# Editing a minibinder against a bacterial metal-binding protein

The target is a bacterial metal-binding protein, shown here as a chain that may be just one domain of it. Its binding site combines helices and loops with a little strand, and offers both nonpolar and charged side chains.

Target sequence: MLFELMLTEIQKKYPDVHGKLIDIKGVVFEERVKMNCFYCGKYNSNWKCPPHVPQLDWKMIMEEYENGAFIWLDYEYKEKNFEEIRRETSIVLHKALLESERFFYQHNIPMAISFIGGSCKLCKDGCGKDRCNNPYMARSPLESIGVNVVKSALNNGIEIKFPPESSLMRIGLVLW

Starting binder, 76 residues: QDILERFFEAAKDFNIKELNKILAGASDREWQVFKYLYLNLFSGNPSSLEELEKAFEEDLRDYDEFVDDDDDDDDN

This is the structural model for those sequences.
């Protein structure tokens, strides 16, 4: 099965990632999730966040894909560096999702796309003032297209601890 | 048929099956640029095939410059 091969390959580089095939119809879209992006401080300050994300029928668009999978990290943080862990886990997940896209490209599915868990953080000094400085690797978060990540994960049998007391969970999606 | 015209029409309809057929066998360079253009159709799509053709040529050049800069980062 192509999913299992994909997950095995990305785990060679990112051994802590988890993956599960999902039912795309179990992905929950809510307009109020987009309000969180409006107030999040990344609005109009990140090239892959609103308003730079088109307002489209993302539910209908996702249903054009045959398959989807959640890819996630679940880290325990007993240590000091909560903000560092948040940034590092976001970047690791982002790169794992890019690796999943390359896997599908190599298997004749070049148009696989992914959405990340949290805003794009590939540029350590923040987004370029006039344009994205990582145009080929930047990706948008699931929340920016209105996905309720917690409900969508629960619908697909993935347990999320909320609120997190001792762990950080980051969830992305790849479609193919 | 011109690959850019096919891409423009398929991308407008989010026709993933057709997009996968169009880009079958694409080089890494072509794949990255077409994928970038597809993702940008979500945020500020070109209104015409002529605009897409211009964007494609510009992005191929930009990609070549981006890759060349990465090759120079191998310091000894």
């Amino acid at each position: 099965m192509l999913f299992e091969l994909m997950l095995t390959e990305i785990q060679k580089k990112y051994p802590d990632v988890h993956g599960k095939l999902i039912d795309i119809k179990g992905v929950v879209f809510e307009e109020r999730v987009k309000m969180n992006c409006f107030y999040c401080g990344k609005y109009n300050s990140n090239w892959k966040c609103p308003p730079h994300v088109p307002q489209l029928d993302w539910k209908m668009i996702m249903e054009e894909y045959e398959n989807g999978a959640f890819i996630w990290l679940d880290y325990e943080y007993k240590e000091k560096n909560f903000e560092e862990i948040r940034r590092e886990t976001s970047i690791v997940l982002h790169k794992a999702l890019l690796e999943s896209e390359r896997f599908f490209y190599q298997h004749n599915i070049p148009m696989a796309i992914s959405f990340i868990g949290g805003s794009c953080k590939l540029c350590k000094d923040g987004c370029g003032k006039d344009r994205c400085n990582n145009p080929y690797m930047a990706r948008s978060p699931l929340e920016s297209i209105g996905v309720n990540v917690v409900k969508s994960a629960l619908n697909n049998g993935i347990e999320i601890k909320f609120p997190p007391e001792s762990s950080l969970m980051r969830i992305g999606l790849v479609l193919w | 048929q011109d690959i850019l015209e096919r891409f423009f029409e398929a991308a407008k309809d989010f026709n993933i099956k057709e997009l996968n057929k169009i880009l079958a066998g694409a080089s890494d360079r072509e794949w990255q640029v077409f994928k970038y253009l597809y993702l940008n159709l979500f945020s500020g799509n070109p209104s015409s095939l002529e605009e897409l053709e211009k964007a494609f040529e510009e992005d191929l050049r930009d990609y070549d410059e981006f890759v060349d800069d990465d090759d120079d980062d191998d310091d000894n």

Nothing here was measured in a lab: every structure and outcome is a computed prediction. Each mutant carries one edit to the binder and is compared with the current lead, the best design up to that point.

## Arginine in place of Leu23

What does a positive charge do here in the binder's second helix?

Result: Computed binding goes down sharply, and the edit is dropped. Leu23 rests against the target's Pro110 and Met111, whereas the mutant cannot be placed reliably on the target. This nonpolar patch probably accommodates a charge poorly.

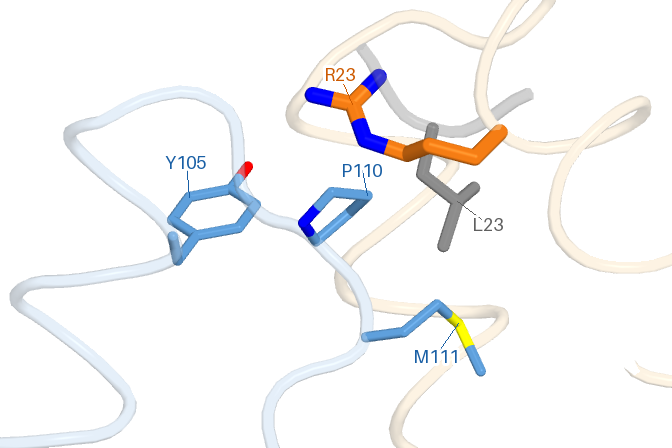
Arginine in place of Leu23 near the target's Tyr105, Pro110 and Met111, with the old side chain gray, the new one orange and target residues blue. Only one of the repeated predictions is pictured each time, with dashes for its possible hydrogen bonds; the text goes by what most predictions agree on, which may be fewer bonds.

## Arginine in place of Phe14

How does the binder fare when this loop trades a ring for a long, charged chain?

Result: Predicted binding is improved, and this mutant becomes the current lead. Phe14 lies against the target's Leu56 and Ile61; arginine lies against Met60 and Glu64 instead. Its flexible stem may suit methionine and its charge the acidic neighbor, though no salt bridge appears. The binder also gains contacts from Ser43 to the target's Pro54, and from Asp59 and Phe66 to Tyr136.

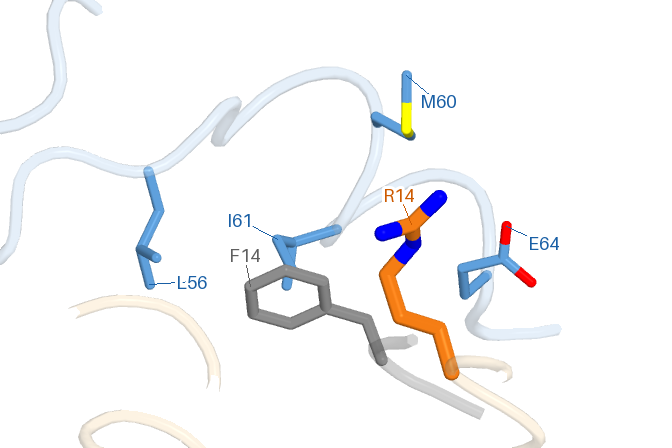
Arginine in place of Phe14, with the target's Leu56, Met60, Ile61 and Glu64.

## Leucine in place of Phe42

What comes of a smaller hydrophobic residue in the binder's third helix?

Result: The edit is predicted to boost binding and joins Arg14 in the current lead. Phe42 touches the target's Leu56 and Ile61, while leucine keeps only Ile61. Farther away, the backbone of binder Val67 gains hydrogen bonds to the target's Asn133 and Asn134. The smaller side chain may let the binder settle more comfortably.

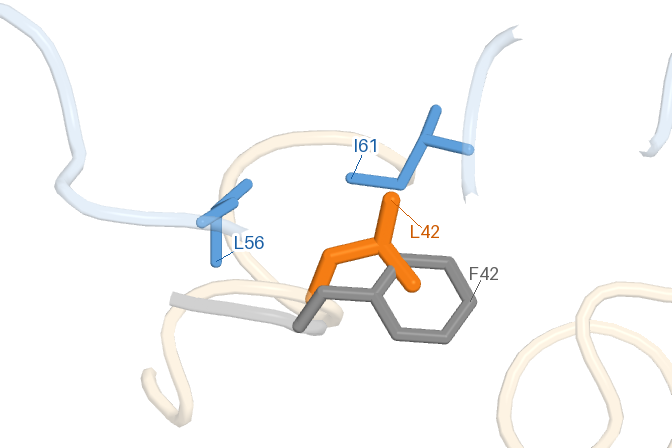
Leucine in place of Phe42, with the target's Leu56 and Ile61.

## Histidine in place of Asp28

Does the acid early in the binder's third helix matter?

Result: Predicted binding is unchanged, so Asp28 stays. Histidine gives up the salt bridge to the target's Arg102 but keeps the backbone hydrogen bond to Tyr105. The bridge from binder Asp70 to the target's Lys95 also goes, suggesting that neither is essential.

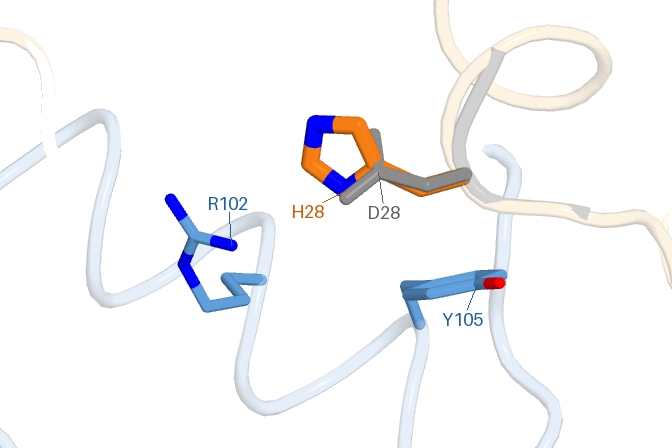
Histidine in place of Asp28, beside the target's Arg102 and Tyr105.

## Glutamate in place of Asp62

What does a longer acid do in the binder's fourth helix?

Result: Computed binding holds level, and the edit is set aside. Asp62 has no lasting contact, while glutamate reaches the target's Arg131 to form a salt bridge. Binder Gln32 and Val33 meanwhile leave the target's Tyr136, which may offset any benefit.

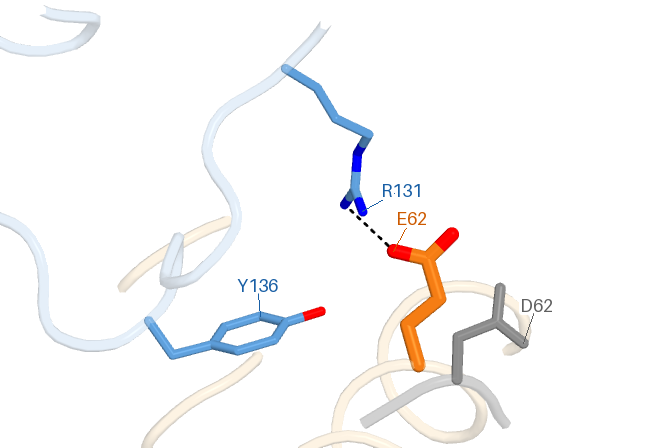
Glutamate in place of Asp62, with the target's Arg131 and Tyr136.

## Histidine in place of Asp59

Can a ring stand in for this acid in the same helix?

Result: The swap is predicted to be harmless, but is not adopted. Like aspartate, histidine touches and hydrogen-bonds to the target's Tyr136, and it adds a bond through its backbone. Hydrogen bonding may matter more here than negative charge.

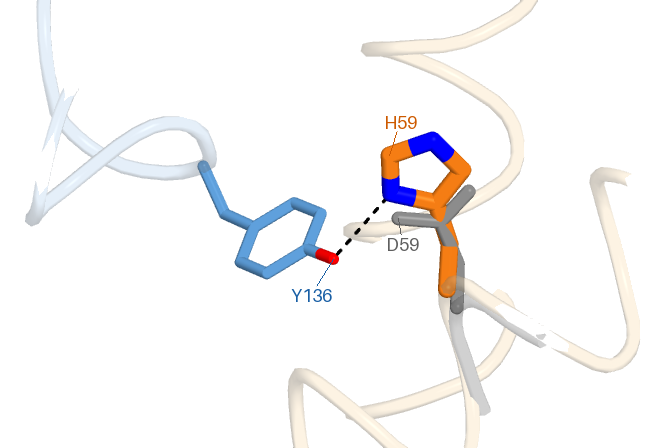
Histidine in place of Asp59, next to the target's Tyr136.

## Tyrosine in place of Arg14

What happens when this binder loop carries a ring again, now with a hydroxyl?

Result: This is a large predicted loss, and Arg14 stays. Tyrosine touches the target's Ile61 instead of Met60 and Glu64. The binder shifts, taking its Leu42 off Ile61 and its Val33 and Asp59 contacts off Tyr136. Both rings tried here sit by Ile61 and trail arginine, suggesting that its reach and charge fit better.

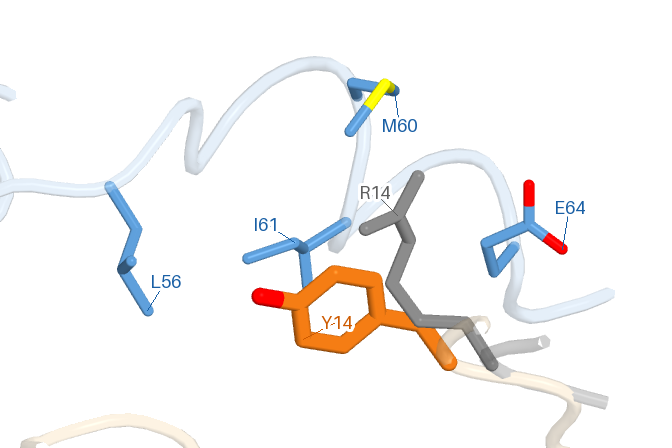
Tyrosine in place of Arg14, with the target's Leu56, Met60, Ile61 and Glu64.

## Arginine in place of Gln32

How is an added positive charge received in the binder's third helix?

Result: Computed binding stays about the same, and Gln32 remains. Glutamine touches the target's Tyr136 and Met137. Arginine keeps only Met137 and approaches the like-charged Arg102, but its flexibility may soften any repulsion.

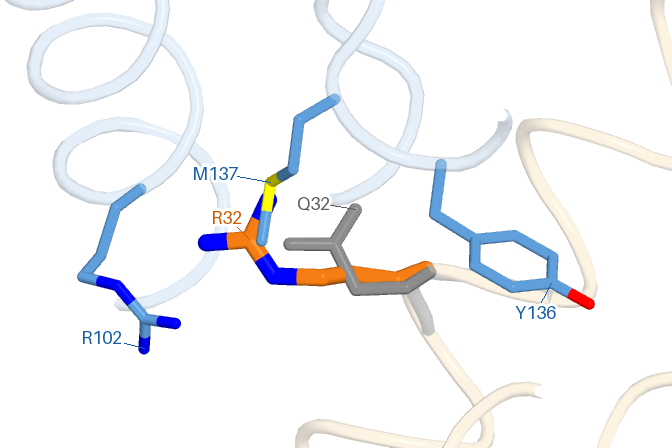
Arginine in place of Gln32, among the target's Arg102, Tyr136 and Met137.

## Serine in place of Asp68

What follows from removing a charge in the binder's acidic tail?

Result: There is no predicted gain or loss, so the current lead stands. Asp68 only grazes the target's Asn134, and serine makes no lasting contact. There was probably little to lose.

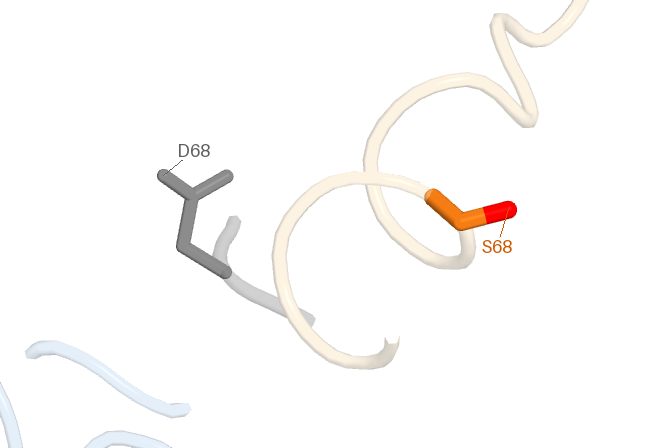
Serine in place of Asp68, with the old binder overlaid on the new pose and no target residue near enough to draw.

## Tyrosine in place of Leu19

How does a larger, aromatic side chain do in the binder's second helix?

Result: It is predicted to be very harmful and is discarded. Leu19 nestles against the target's Met111; with tyrosine, no dependable binding arrangement emerges. The rigid ring and polar hydroxyl may be a poor fit for a space that suits leucine.

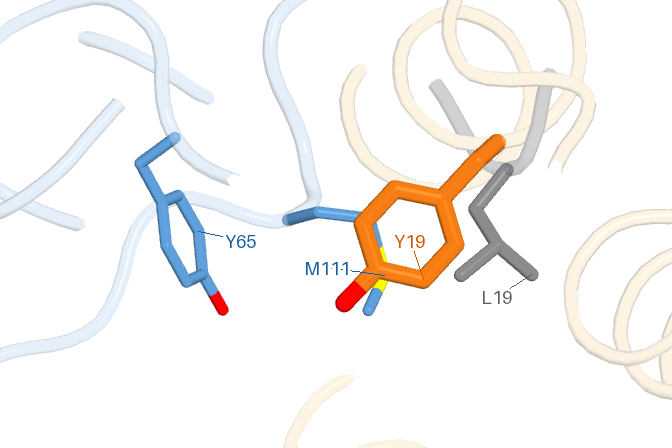
Tyrosine in place of Leu19, overlaid on the earlier design's pose, with the target's Tyr65 and Met111.

## Glutamine in place of Lys35

What if this residue in the binder's third helix becomes neutral?

Result: Predicted binding is essentially unchanged, and Lys35 is retained. Lysine forms a salt bridge with the target's Glu101 but sits near the positive Arg139. Glutamine hydrogen-bonds to both and preserves the bond to the Ala112 backbone. Lost attraction and relieved repulsion may roughly cancel.

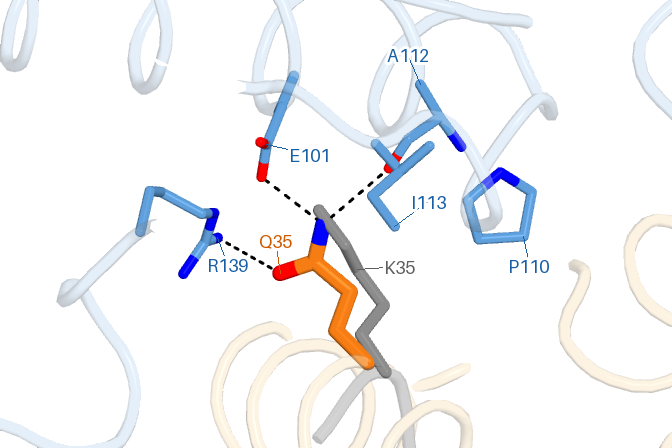
Glutamine in place of Lys35, with the target's Glu101, Pro110, Ala112, Ile113 and Arg139.

## Tryptophan in place of Tyr63

What does a bigger ring system do in the binder's fourth helix?

Result: The edit is predicted to diminish binding greatly, so Tyr63 stays. Both residues lie against the target's Tyr136, but with tryptophan the binder shifts. Its Phe66 leaves the target's Pro135, and its Val67 loses the bonds to Asn133 and Asn134. Extra bulk may force the shift; those bonds alone cannot explain the drop, since harmless mutants lose them too.

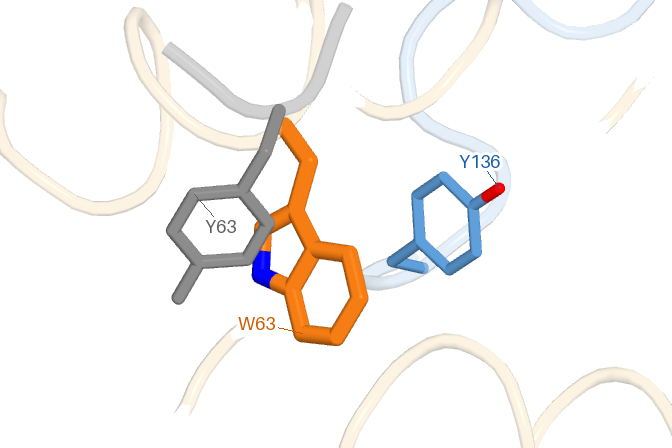
Tryptophan in place of Tyr63 beside the target's Tyr136, with the old binder overlaid on the new pose.

## Tyrosine in place of Asp74

Does an aromatic residue near the binder's end make a difference?

Result: Computed binding hardly moves, and the edit is left out. Neither side chain holds a contact with the target, so this position probably lies outside the working interface.

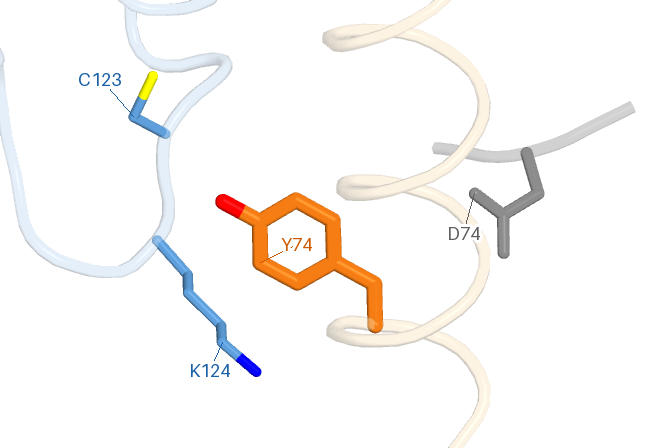
Tyrosine in place of Asp74 near the target's Cys123 and Lys124, with the old binder overlaid on the new pose.

## Glutamine in place of Ala26

What about a longer side chain in the loop before the binder's third helix?

Result: The change is predicted to be neutral, and Ala26 remains. Either residue hydrogen-bonds to the target's Tyr105 through its backbone, which likely makes the side chain unimportant.

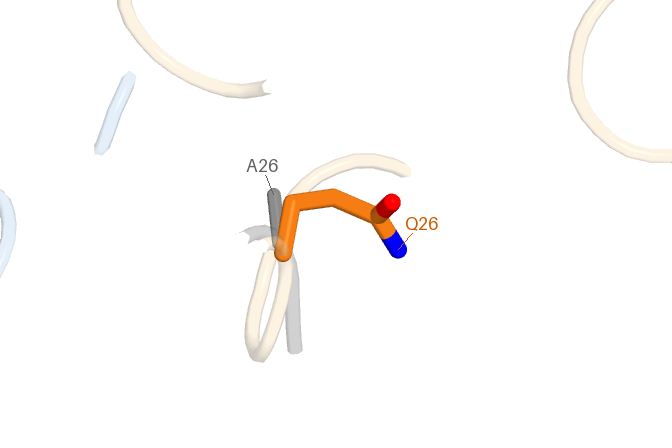
Glutamine in place of Ala26, with no target residue near enough to draw.

## Asparagine in place of Asp69

How does an amide compare with this acid in the binder's tail?

Result: Predicted binding is about equal, so Asp69 is kept. Aspartate touches the target's Lys124 and hydrogen-bonds to its backbone, while asparagine keeps no stable contact. That attachment seems dispensable.

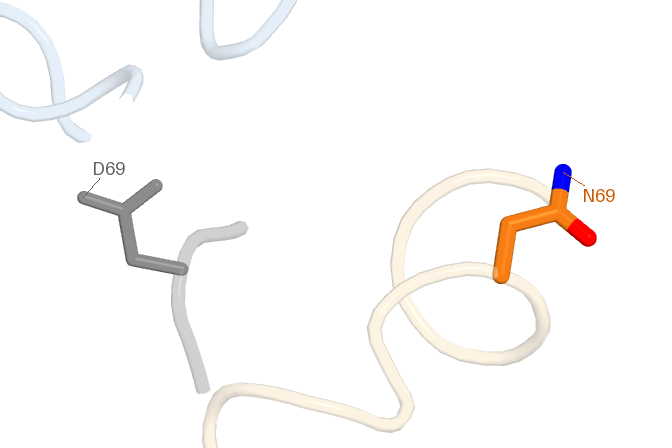
Asparagine in place of Asp69, with the old binder overlaid on the new pose and no target residue near enough to draw.

## Asparagine in place of Asp70

And what does the same swap do one position along?

Result: Computed binding goes neither up nor down, and the current lead stands. The salt bridge to the target's Lys95 disappears, and asparagine merely brushes Asn133 and Asn134. A charge pair on a flexible tail may be worth little in water.

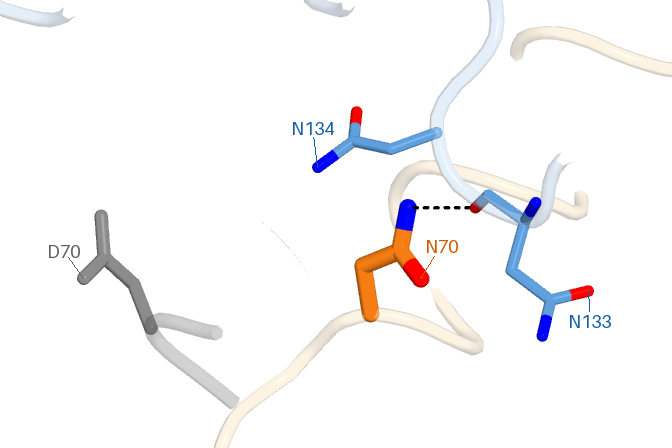
Asparagine in place of Asp70 near the target's Asn133 and Asn134, with the old binder overlaid on the new pose.

## Tyrosine in place of Phe66

What does a hydroxyl do on this ring just past the binder's fourth helix?

Result: It is predicted to be harmless but no help, so Phe66 stays. Phenylalanine touches the target's Arg131, Asn133, Pro135 and Tyr136. Tyrosine keeps Tyr136 and exchanges the rest for packing and a hydrogen bond with Asn134, apparently an even trade.

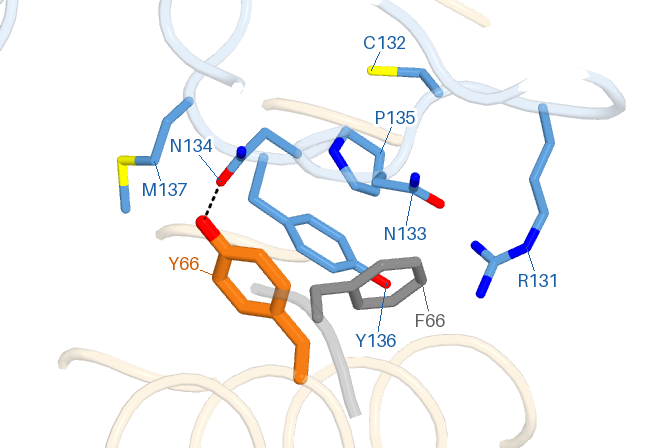
Tyrosine in place of Phe66, with the target's Arg131, Cys132, Asn133, Asn134, Pro135, Tyr136 and Met137.

## The final design

The best design carries arginine in place of Phe14 and leucine in place of Phe42. Its predicted binding is far better than that of the start, and its interface is modelled with confidence.

Final sequence: QDILERFFEAAKDRNIKELNKILAGASDREWQVFKYLYLNLLSGNPSSLEELEKAFEEDLRDYDEFVDDDDDDDDN

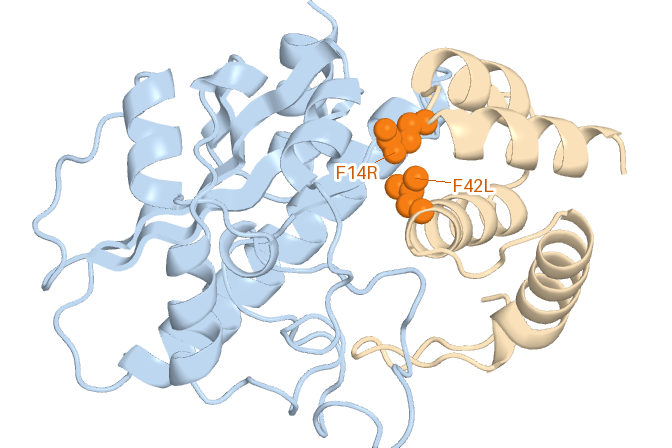
The whole final complex, with the target pale blue, the binder pale orange and the side chains that differ from the start as orange spheres.

## What does this target want from a binder?

The predictions favor compact nonpolar side chains around the target's Pro110 and Met111, supplied by binder Leu19 and Leu23. Binder Asn20 and Trp31 also pack there and hydrogen-bond to the target's backbone, though neither was edited.

At the target's Met60 and Glu64, they favor a long, positive side chain, binder Arg14. Against the target's Ile61, binder position 42 does better with leucine than phenylalanine. Around the target's Tyr136, the modelled interface suits tyrosine at binder position 63, and accepts either aspartate or histidine at 59 and either phenylalanine or tyrosine at 66.

The binder edits to avoid, by these predictions, are arginine at 23, tyrosine at 19, an aromatic ring at 14 and tryptophan at 63. Adding or removing individual salt bridges, or altering the acidic tail, makes little computed difference.